# Replacements in a nanobody against a cytidyltransferase-like domain-containing protein

The target was a cytidyltransferase-like domain-containing protein from the Parcubacteria group.

Target sequence: MKKVVVFGIFDGVHDGHRSLFKQAKEHGDELIVIVGRDSASLRWKNKKPRHSEETRRGLVSKEKGVDSAVLGDEEQSSYKVLEDINPDIICLGYDQNSLEKDIREWFLKTGSDTPLVHLKPYQPETNHNSLRK

Starting nanobody, numbered sequentially: EVQLVESGGGVVQPGGSLRLSCAASGFTFSIYDMSWVRQAPGKGPEWVSSIEAGDGYTLYADSVKGRFTISRDNSKNTLYLQMNSLRPEDTALYYCAKESLYDGIIDYSSQGTLVTVSS

This is the structural model for those sequences.
Amino acid sequence: MKKVVVFGIFDGVHDGHRSLFKQAKEHGDELIVIVGRDSASLRWKNKKPRHSEETRRGLVSKEKGVDSAVLGDEEQSSYKVLEDINPDIICLGYDQNSLEKDIREWFLKTGSDTPLVHLKPYQPETNHNSLRK
Amino acid sequence: EVQLVESGGGVVQPGGSLRLSCAASGFTFSIYDMSWVRQAPGKGPEWVSSIEAGDGYTLYADSVKGRFTISRDNSKNTLYLQMNSLRPEDTALYYCAKESLYDGIIDYSSQGTLVTVSS
């Protein structure tokens, strides 16, 4: 039973997010989505998300291909959620470079070696701009 | 390459209106959430408004709610900000920004267009 995780805010799920879920599910048997909290991640100073963290978690949990959705850690960069889940693979969206850097720093601190897999860009058209340049 | 080119700034009297435009190229405009951000003299960046790629849901900072309207035209790869009932405190450099798909952070922004509200 292969557990796969992805991370994101997911404030209003759309086809770009569904592409992430579909791609990640192809890497394992159980997709667990880690939904960022209101207080700890990726927010504008004066911007409130459209939906509260629990609402976002609940909406994501209902999406096709998502086996469960959990809230991320209250403390940034602690990654206790990864210790709790113990995933076999961490999938990263193509534009999650800052997250990748932070996870790899956590790996150095903890000795974790969970595989990181970069997923392909969501492209509703035939333009192929992401693989080379 | 990603390009965001804004226009429509200028000098306007209090109570007046301006419409900002932001022309996008080099990426698939229709799938990204887009934002307007402003920076007043001597202050840090302040989020103004966002519009989601999916259902076009709009969000506004409390300071502009009811006066500003964000919109997008995916067929023209263009983002708009209609600014009505302008006040002196709206004076700022306004720039448009492309949000990252999964983390909701700014991964590219334009140079900015100056809006000055003064009598």

Binding was never measured; every structure and outcome described here came from a computational prediction.

## Glu52Tyr/Ser100Gly

When Glu52Tyr/Ser100Gly was applied to the starting design, binding was predicted to strengthen. In CDR2, Glu52 had formed a salt bridge with target Arg50 but sat close to the like-charged Asp11. Tyrosine hydrogen-bonded to that aspartate and packed against target Arg50 and Arg132, while binder Asp33 and Ala53 also engaged Arg132. CDR3 position 100 only grazed target Asp95 before and after.

Relief of charge repulsion was a plausible cause, though neither replacement was tested alone. This variant became the running best.

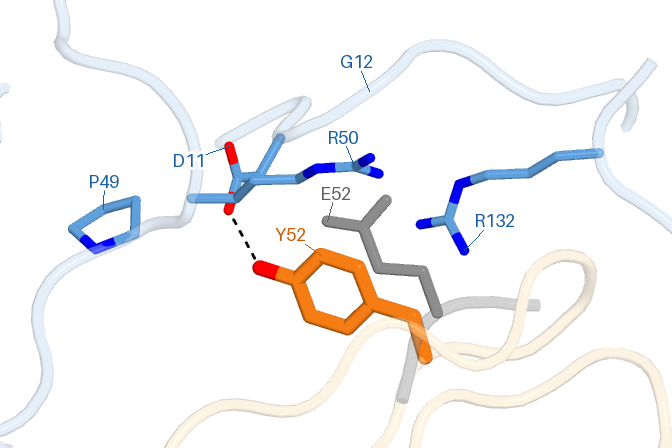
Glu52Tyr near target Asp11, Arg50 and Arg132, with the old side chain gray, the new one orange and target residues blue. Throughout, dashed lines are the polar contacts of just the one model drawn; some don't hold up in repeat predictions, and the text doesn't count them.

## Tyr52Gln/Asp103Tyr

With Tyr52Gln/Asp103Tyr in place, predicted binding fell sharply. No reliable bound arrangement emerged, so only the old contacts offered clues. The variant removed the ring lying against target Asp11, Arg50 and Arg132, and added bulk in CDR3 where Asp103 had just brushed target Ile9 and Gln96. Either could have been responsible.

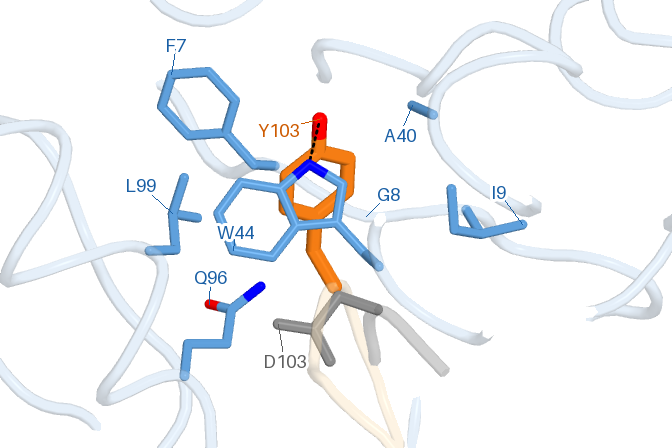
Asp103Tyr with target Ile9, Trp44 and Gln96.

## Tyr52Ser/Tyr57Glu

In this binder, Tyr52Ser/Tyr57Glu greatly reduced modelled binding. Both CDR2 tyrosines had rested against target Arg50, and without them the nanobody could not be placed with confidence. Aromatic rings offer arginine a broad surface that serine and glutamate lack, which may explain the loss.

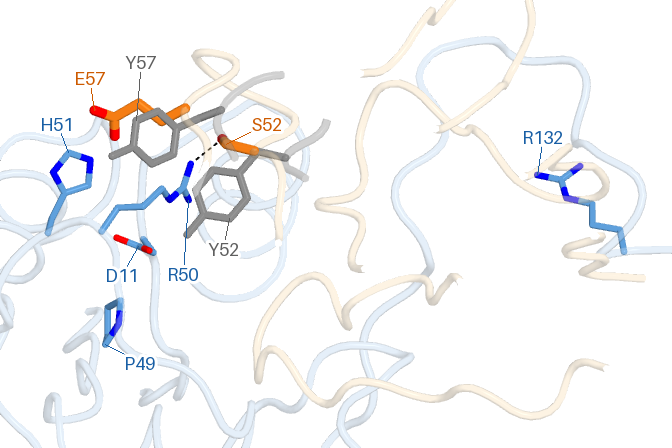
Tyr52Ser/Tyr57Glu with target Asp11, Arg50 and Arg132.

## Leu101Met/Gly104Asp

Once Leu101Met/Gly104Asp was engineered into CDR3, the target was predicted to find the nanobody a tighter partner. Met101 kept the backbone hydrogen bonds to target His17 and Asp95, but lay against Gly16 and Tyr94 where leucine had met His14 and Tyr122. Gly104 had made no lasting contact, whereas aspartate hydrogen-bonded to target Ser41 and formed a salt bridge with Lys47.

An acid seemed well suited to this basic target loop, although its contribution could not be separated from the methionine's. Both replacements were carried forward.

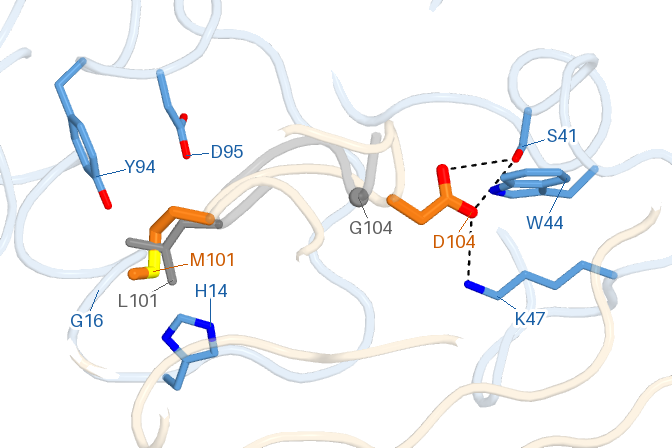
Leu101Met/Gly104Asp with target Gly16, Ser41, Lys47 and Tyr94.

## Tyr32Arg/Tyr102Ser

Carrying Tyr32Arg/Tyr102Ser, the nanobody was expected to bind far more weakly than the running best. Tyr32 in CDR1 had hydrogen-bonded to target Tyr94. Tyr102 in CDR3 had nestled against target Leu20 and the stretch from Gly93 to Gln96, pairing its backbone with that of Ile9. Serine probably could not fill that space, but the complex was too uncertain to assign blame.

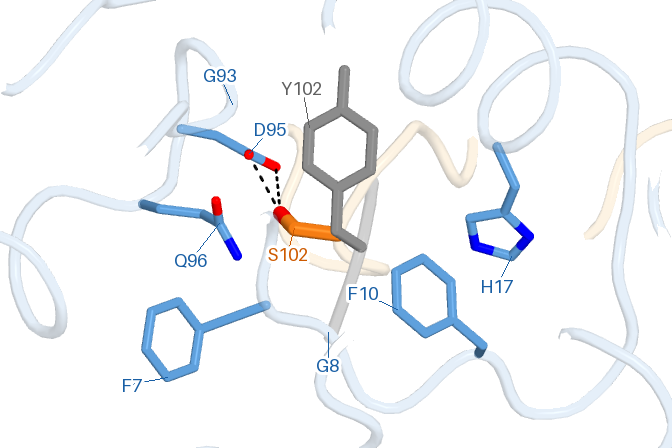
Tyr102Ser with target His17, Gly93, Asp95 and Gln96.

## Tyr57Asp

The computed affinity of the Tyr57Asp variant came out far behind that of the running best. Aspartate exchanged the ring's packing against target Arg50 for a salt bridge. The nanobody also shifted: framework residues Val37 and Trp47 left target Trp44, and Trp47 lost its backbone hydrogen bond to target Asn46.

New contacts, including one between binder Glu99 and target Lys45, did not compensate. This lone replacement suggested that the ring helped seat the binder in a way that a complementary charge could not.

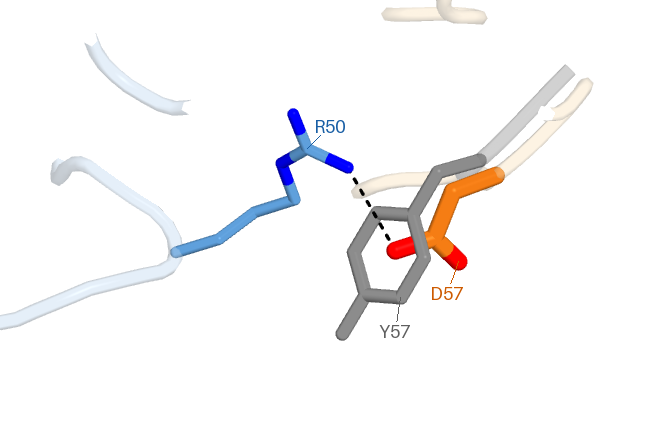
Tyr57Asp beside target Arg50.

## Tyr57Glu/Tyr102Phe

When Tyr57Glu/Tyr102Phe was applied, the predicted association weakened greatly, leaving no dependable geometry to inspect. Phenylalanine kept the ring that had lain against target Leu20 and Tyr94, dropping only the hydroxyl, while glutamate removed the ring beside target Arg50. Given the Tyr57Asp result, position 57 might have sufficed for the loss, so the hydroxyl's value remained unknown.

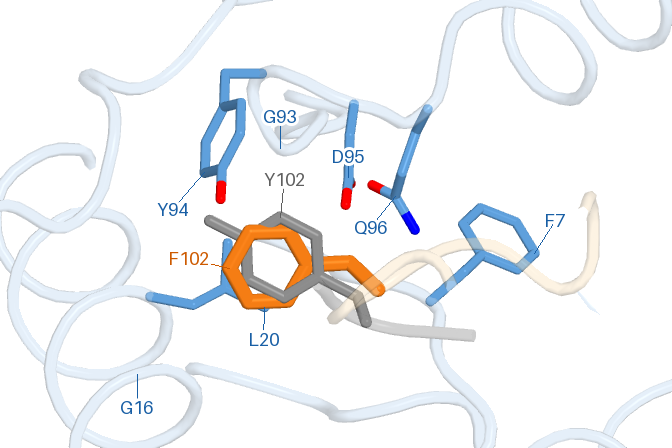
Tyr102Phe with target Leu20, Gly93, Tyr94 and Gln96.

## Tyr52Asn/Tyr57Arg

With Tyr52Asn/Tyr57Arg in place, modelled binding fell steeply. Asn52 sustained none of the tyrosine's contacts, and Arg57 brought a positive charge close to target Arg50. Binder Asp55 lost its salt bridge to that same residue, and binder Trp47 its hydrogen bond to target Asn46. Lost packing and charge repulsion probably both contributed.

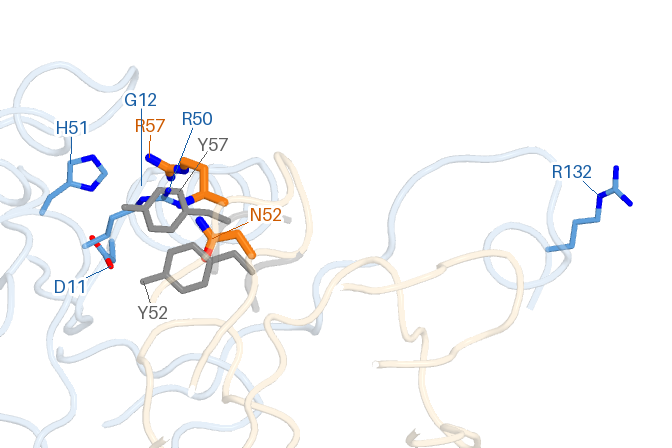
Tyr52Asn/Tyr57Arg with target Asp11, Arg50 and Arg132.

## Tyr57Glu/Met101Gly

In this binder, Tyr57Glu/Met101Gly severely reduced predicted binding, and no convincing complex formed. Glycine removed the side chain that had covered target Gly16 and Tyr94, and may have loosened CDR3. Because the ring against target Arg50 went too, the cost of glycine itself was unclear.

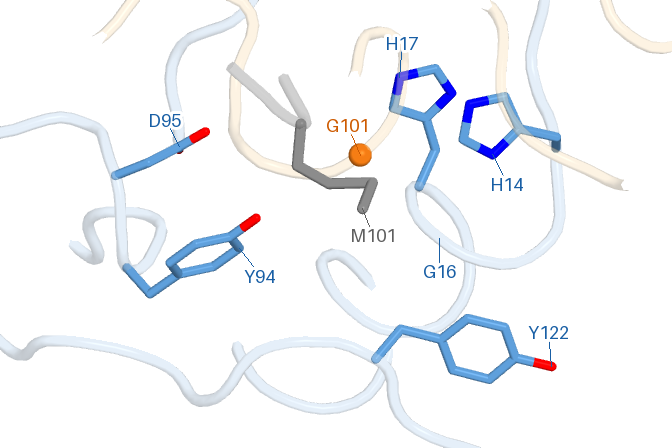
Met101Gly with target His14, Gly16 and Tyr94.

## Tyr57Glu/Met101Gln

Engineering in Tyr57Glu/Met101Gln was predicted to give the target a much looser partner. Glutamine offered roughly methionine's reach toward target Gly16 and Tyr94, though with a polar tip, yet the nanobody's placement was again uncertain. The shared loss of Tyr57 was the simplest explanation for this variant and the previous one, without clearing either replacement at 101.

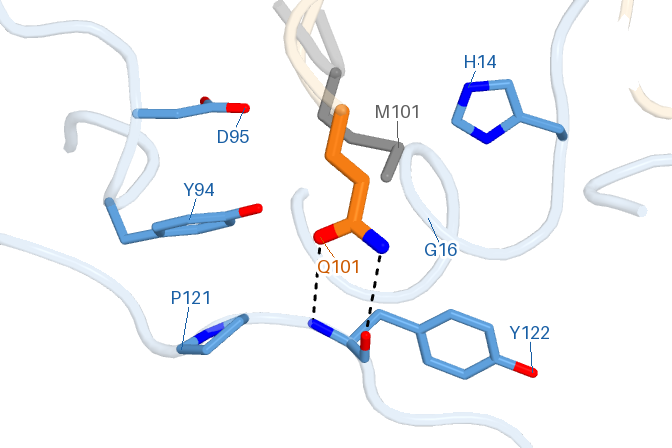
Met101Gln with target Gly16, Tyr94 and Tyr122.

## Asp55Glu/Glu99Asp

Carrying Asp55Glu/Glu99Asp, the nanobody was modelled as a far weaker binder than the running best. Both salt bridges survived, from CDR2 position 55 to target Arg50 and from CDR3 position 99 to target Lys47. However, binder Tyr52 came away from target Arg50, binder Trp47 lost its hydrogen bond to Asn46, and binder Tyr102 traded packing against Asp95 for His17.

Changing each acid's length by one methylene may have strained its neighbours, although the contacts hardly explained so large a drop.

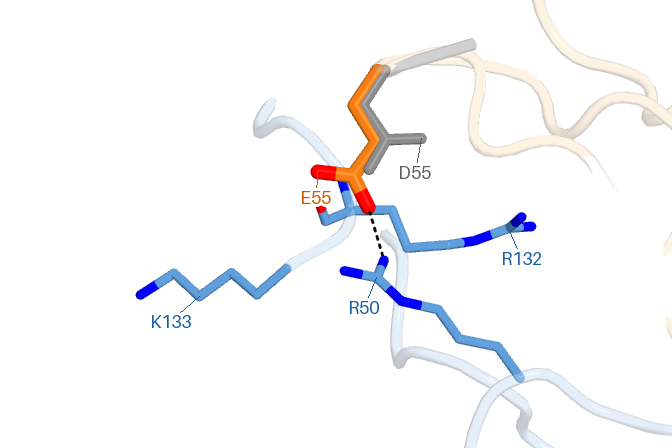
Asp55Glu with target Arg50, Arg132 and Lys133.

## Asp33Ser/Tyr52Glu

Set against the running best, the predicted affinity of Asp33Ser/Tyr52Glu came out behind. Serine gave up the CDR1 salt bridge to target Arg132. Glu52 recovered its original pairing with target Arg50, but again put a negative charge beside Asp11, where tyrosine had supplied a hydrogen bond. A new salt bridge from binder Asp62 to target Lys48 apparently did not cover these costs.

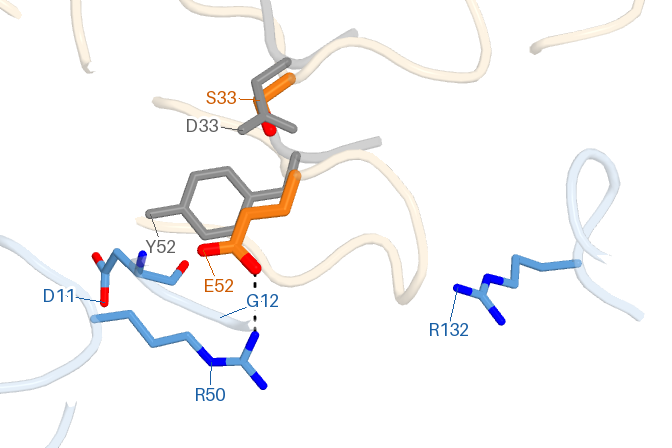
Asp33Ser/Tyr52Glu with target Asp11, Arg50 and Arg132.

## Ile105Thr

When Ile105Thr was applied, the hold on the target was predicted to strengthen. This CDR3 isoleucine had made no persistent contact, and threonine only skimmed target Arg43. The clearer change was next door, where binder Asp104 gained packing against target Leu42 and a hydrogen bond to the Arg43 backbone.

The smaller, more polar residue probably helped indirectly, letting its neighbour settle against the target loop. Thr105 joined the running best.

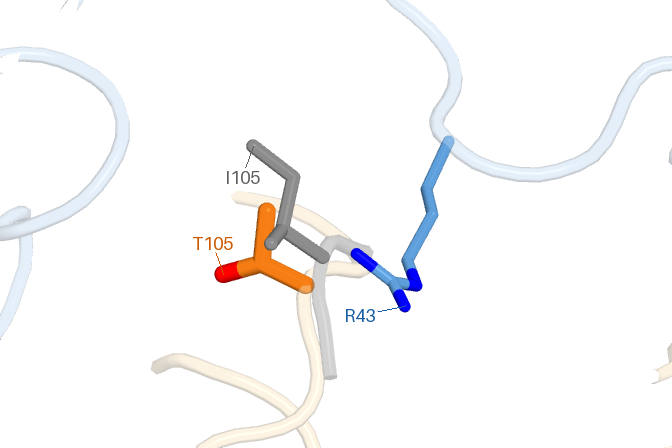
Ile105Thr beside target Arg43.

## Met101Asn

With Met101Asn in place, computed binding fell a long way. Asparagine made backbone hydrogen bonds to target His14 and Asp95, but lost the one to His17 and all of methionine's packing against His14, Gly16 and Tyr94. Farther off, binder Tyr32 lost its bond to target Tyr94, and binder Asp33 and Ala53 released Arg132. Since leucine had also packed here, the site appeared to prefer a sizeable nonpolar side chain.

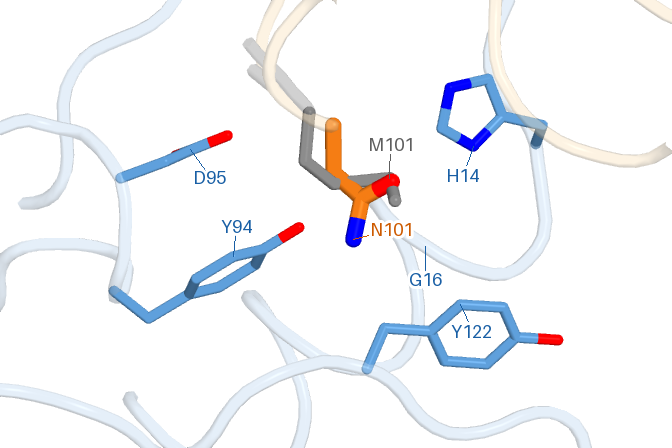
Met101Asn with target His14, Gly16, Tyr94 and Asp95.

## Thr28Lys/Asp103Thr

In this binder, Thr28Lys/Asp103Thr reduced predicted binding. Both positions actually gained contacts: Lys28 in CDR1 reached target Pro124 and bonded to its backbone, while Thr103 packed against target Asp95 and Gln96, with a backbone hydrogen bond to the former.

Meanwhile, binder Tyr32, Met101 and Tyr102 lost their hydrogen bonds to target Tyr94, His17 and Ile9, respectively. The new contacts seemed to come at the expense of more valuable ones.

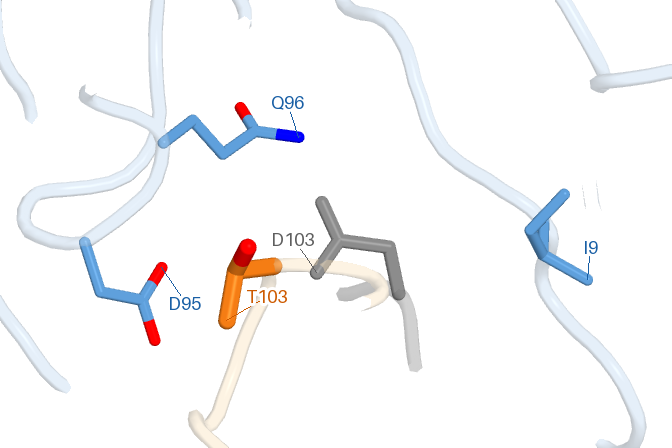
Asp103Thr with target Ile9, Asp95 and Gln96.

## Tyr32Phe/Asp104Ile

Once Tyr32Phe/Asp104Ile was engineered in, the target was expected to find the nanobody a looser partner. Lacking the hydroxyl, Phe32 lost the hydrogen bond to target Tyr94. Ile104 gave up the polar links to target Arg43 and Lys47 and lay against Ile9 and Trp44 instead. Binder Val37, Pro45 and Trp47 all lost contact with that tryptophan, so isoleucine may have displaced the framework, though the two replacements were not separated.

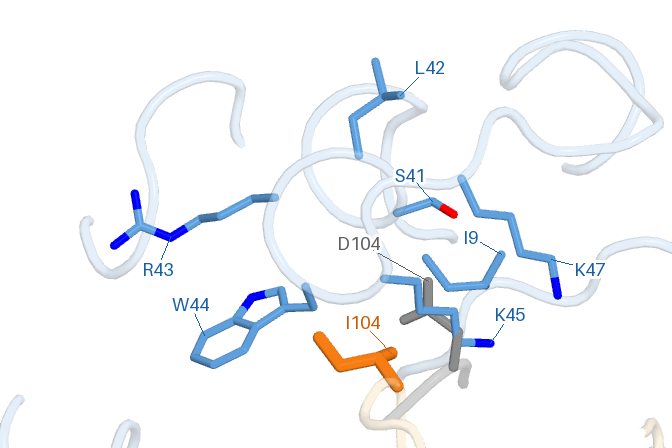
Asp104Ile with target Ile9, Arg43, Trp44 and Lys47.

## Glu52Tyr/Ser100Gly/Leu101Met/Gly104Asp/Ile105Thr

The best design overall combined these five replacements. It was predicted to bind far better than the starting nanobody, and its interface was modelled with confidence.

Final sequence: EVQLVESGGGVVQPGGSLRLSCAASGFTFSIYDMSWVRQAPGKGPEWVSSIYAGDGYTLYADSVKGRFTISRDNSKNTLYLQMNSLRPEDTALYYCAKEGMYDDTIDYSSQGTLVTVSS

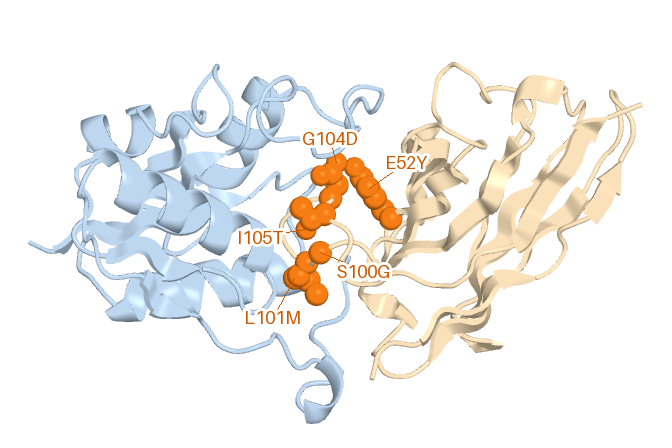
The whole final complex, with the target pale blue, the binder pale orange and the side chains that differ from the start as orange spheres.

## What the target wanted from a binder

Around target Arg50, the predictions favored aromatic packing from binder Tyr52 and Tyr57, with Tyr52 also hydrogen-bonding to target Asp11. Every variant that removed either ring fared worse, even when an acid supplied a salt bridge instead. Binder Asp55 and Asp33 already provided the countercharges for target Arg50 and Arg132.

In CDR3, they favored a nonpolar side chain such as methionine at 101, retention of Tyr102 against target Leu20 and Gly93 to Gln96, aspartate at 104 facing target Lys47, and threonine over isoleucine at 105. Binder Tyr32 bonded to target Tyr94, binder Glu99 paired with Lys47, and framework Val37, Pro45 and Trp47 enclosed target Trp44.

The predictions argued against an acid at binder position 52, either charge at 57, a short polar residue at 101, and resizing the acids at 55 and 99 together. They also disfavored new contacts won at the cost of the existing CDR3 backbone hydrogen bonds or the framework's packing against target Trp44.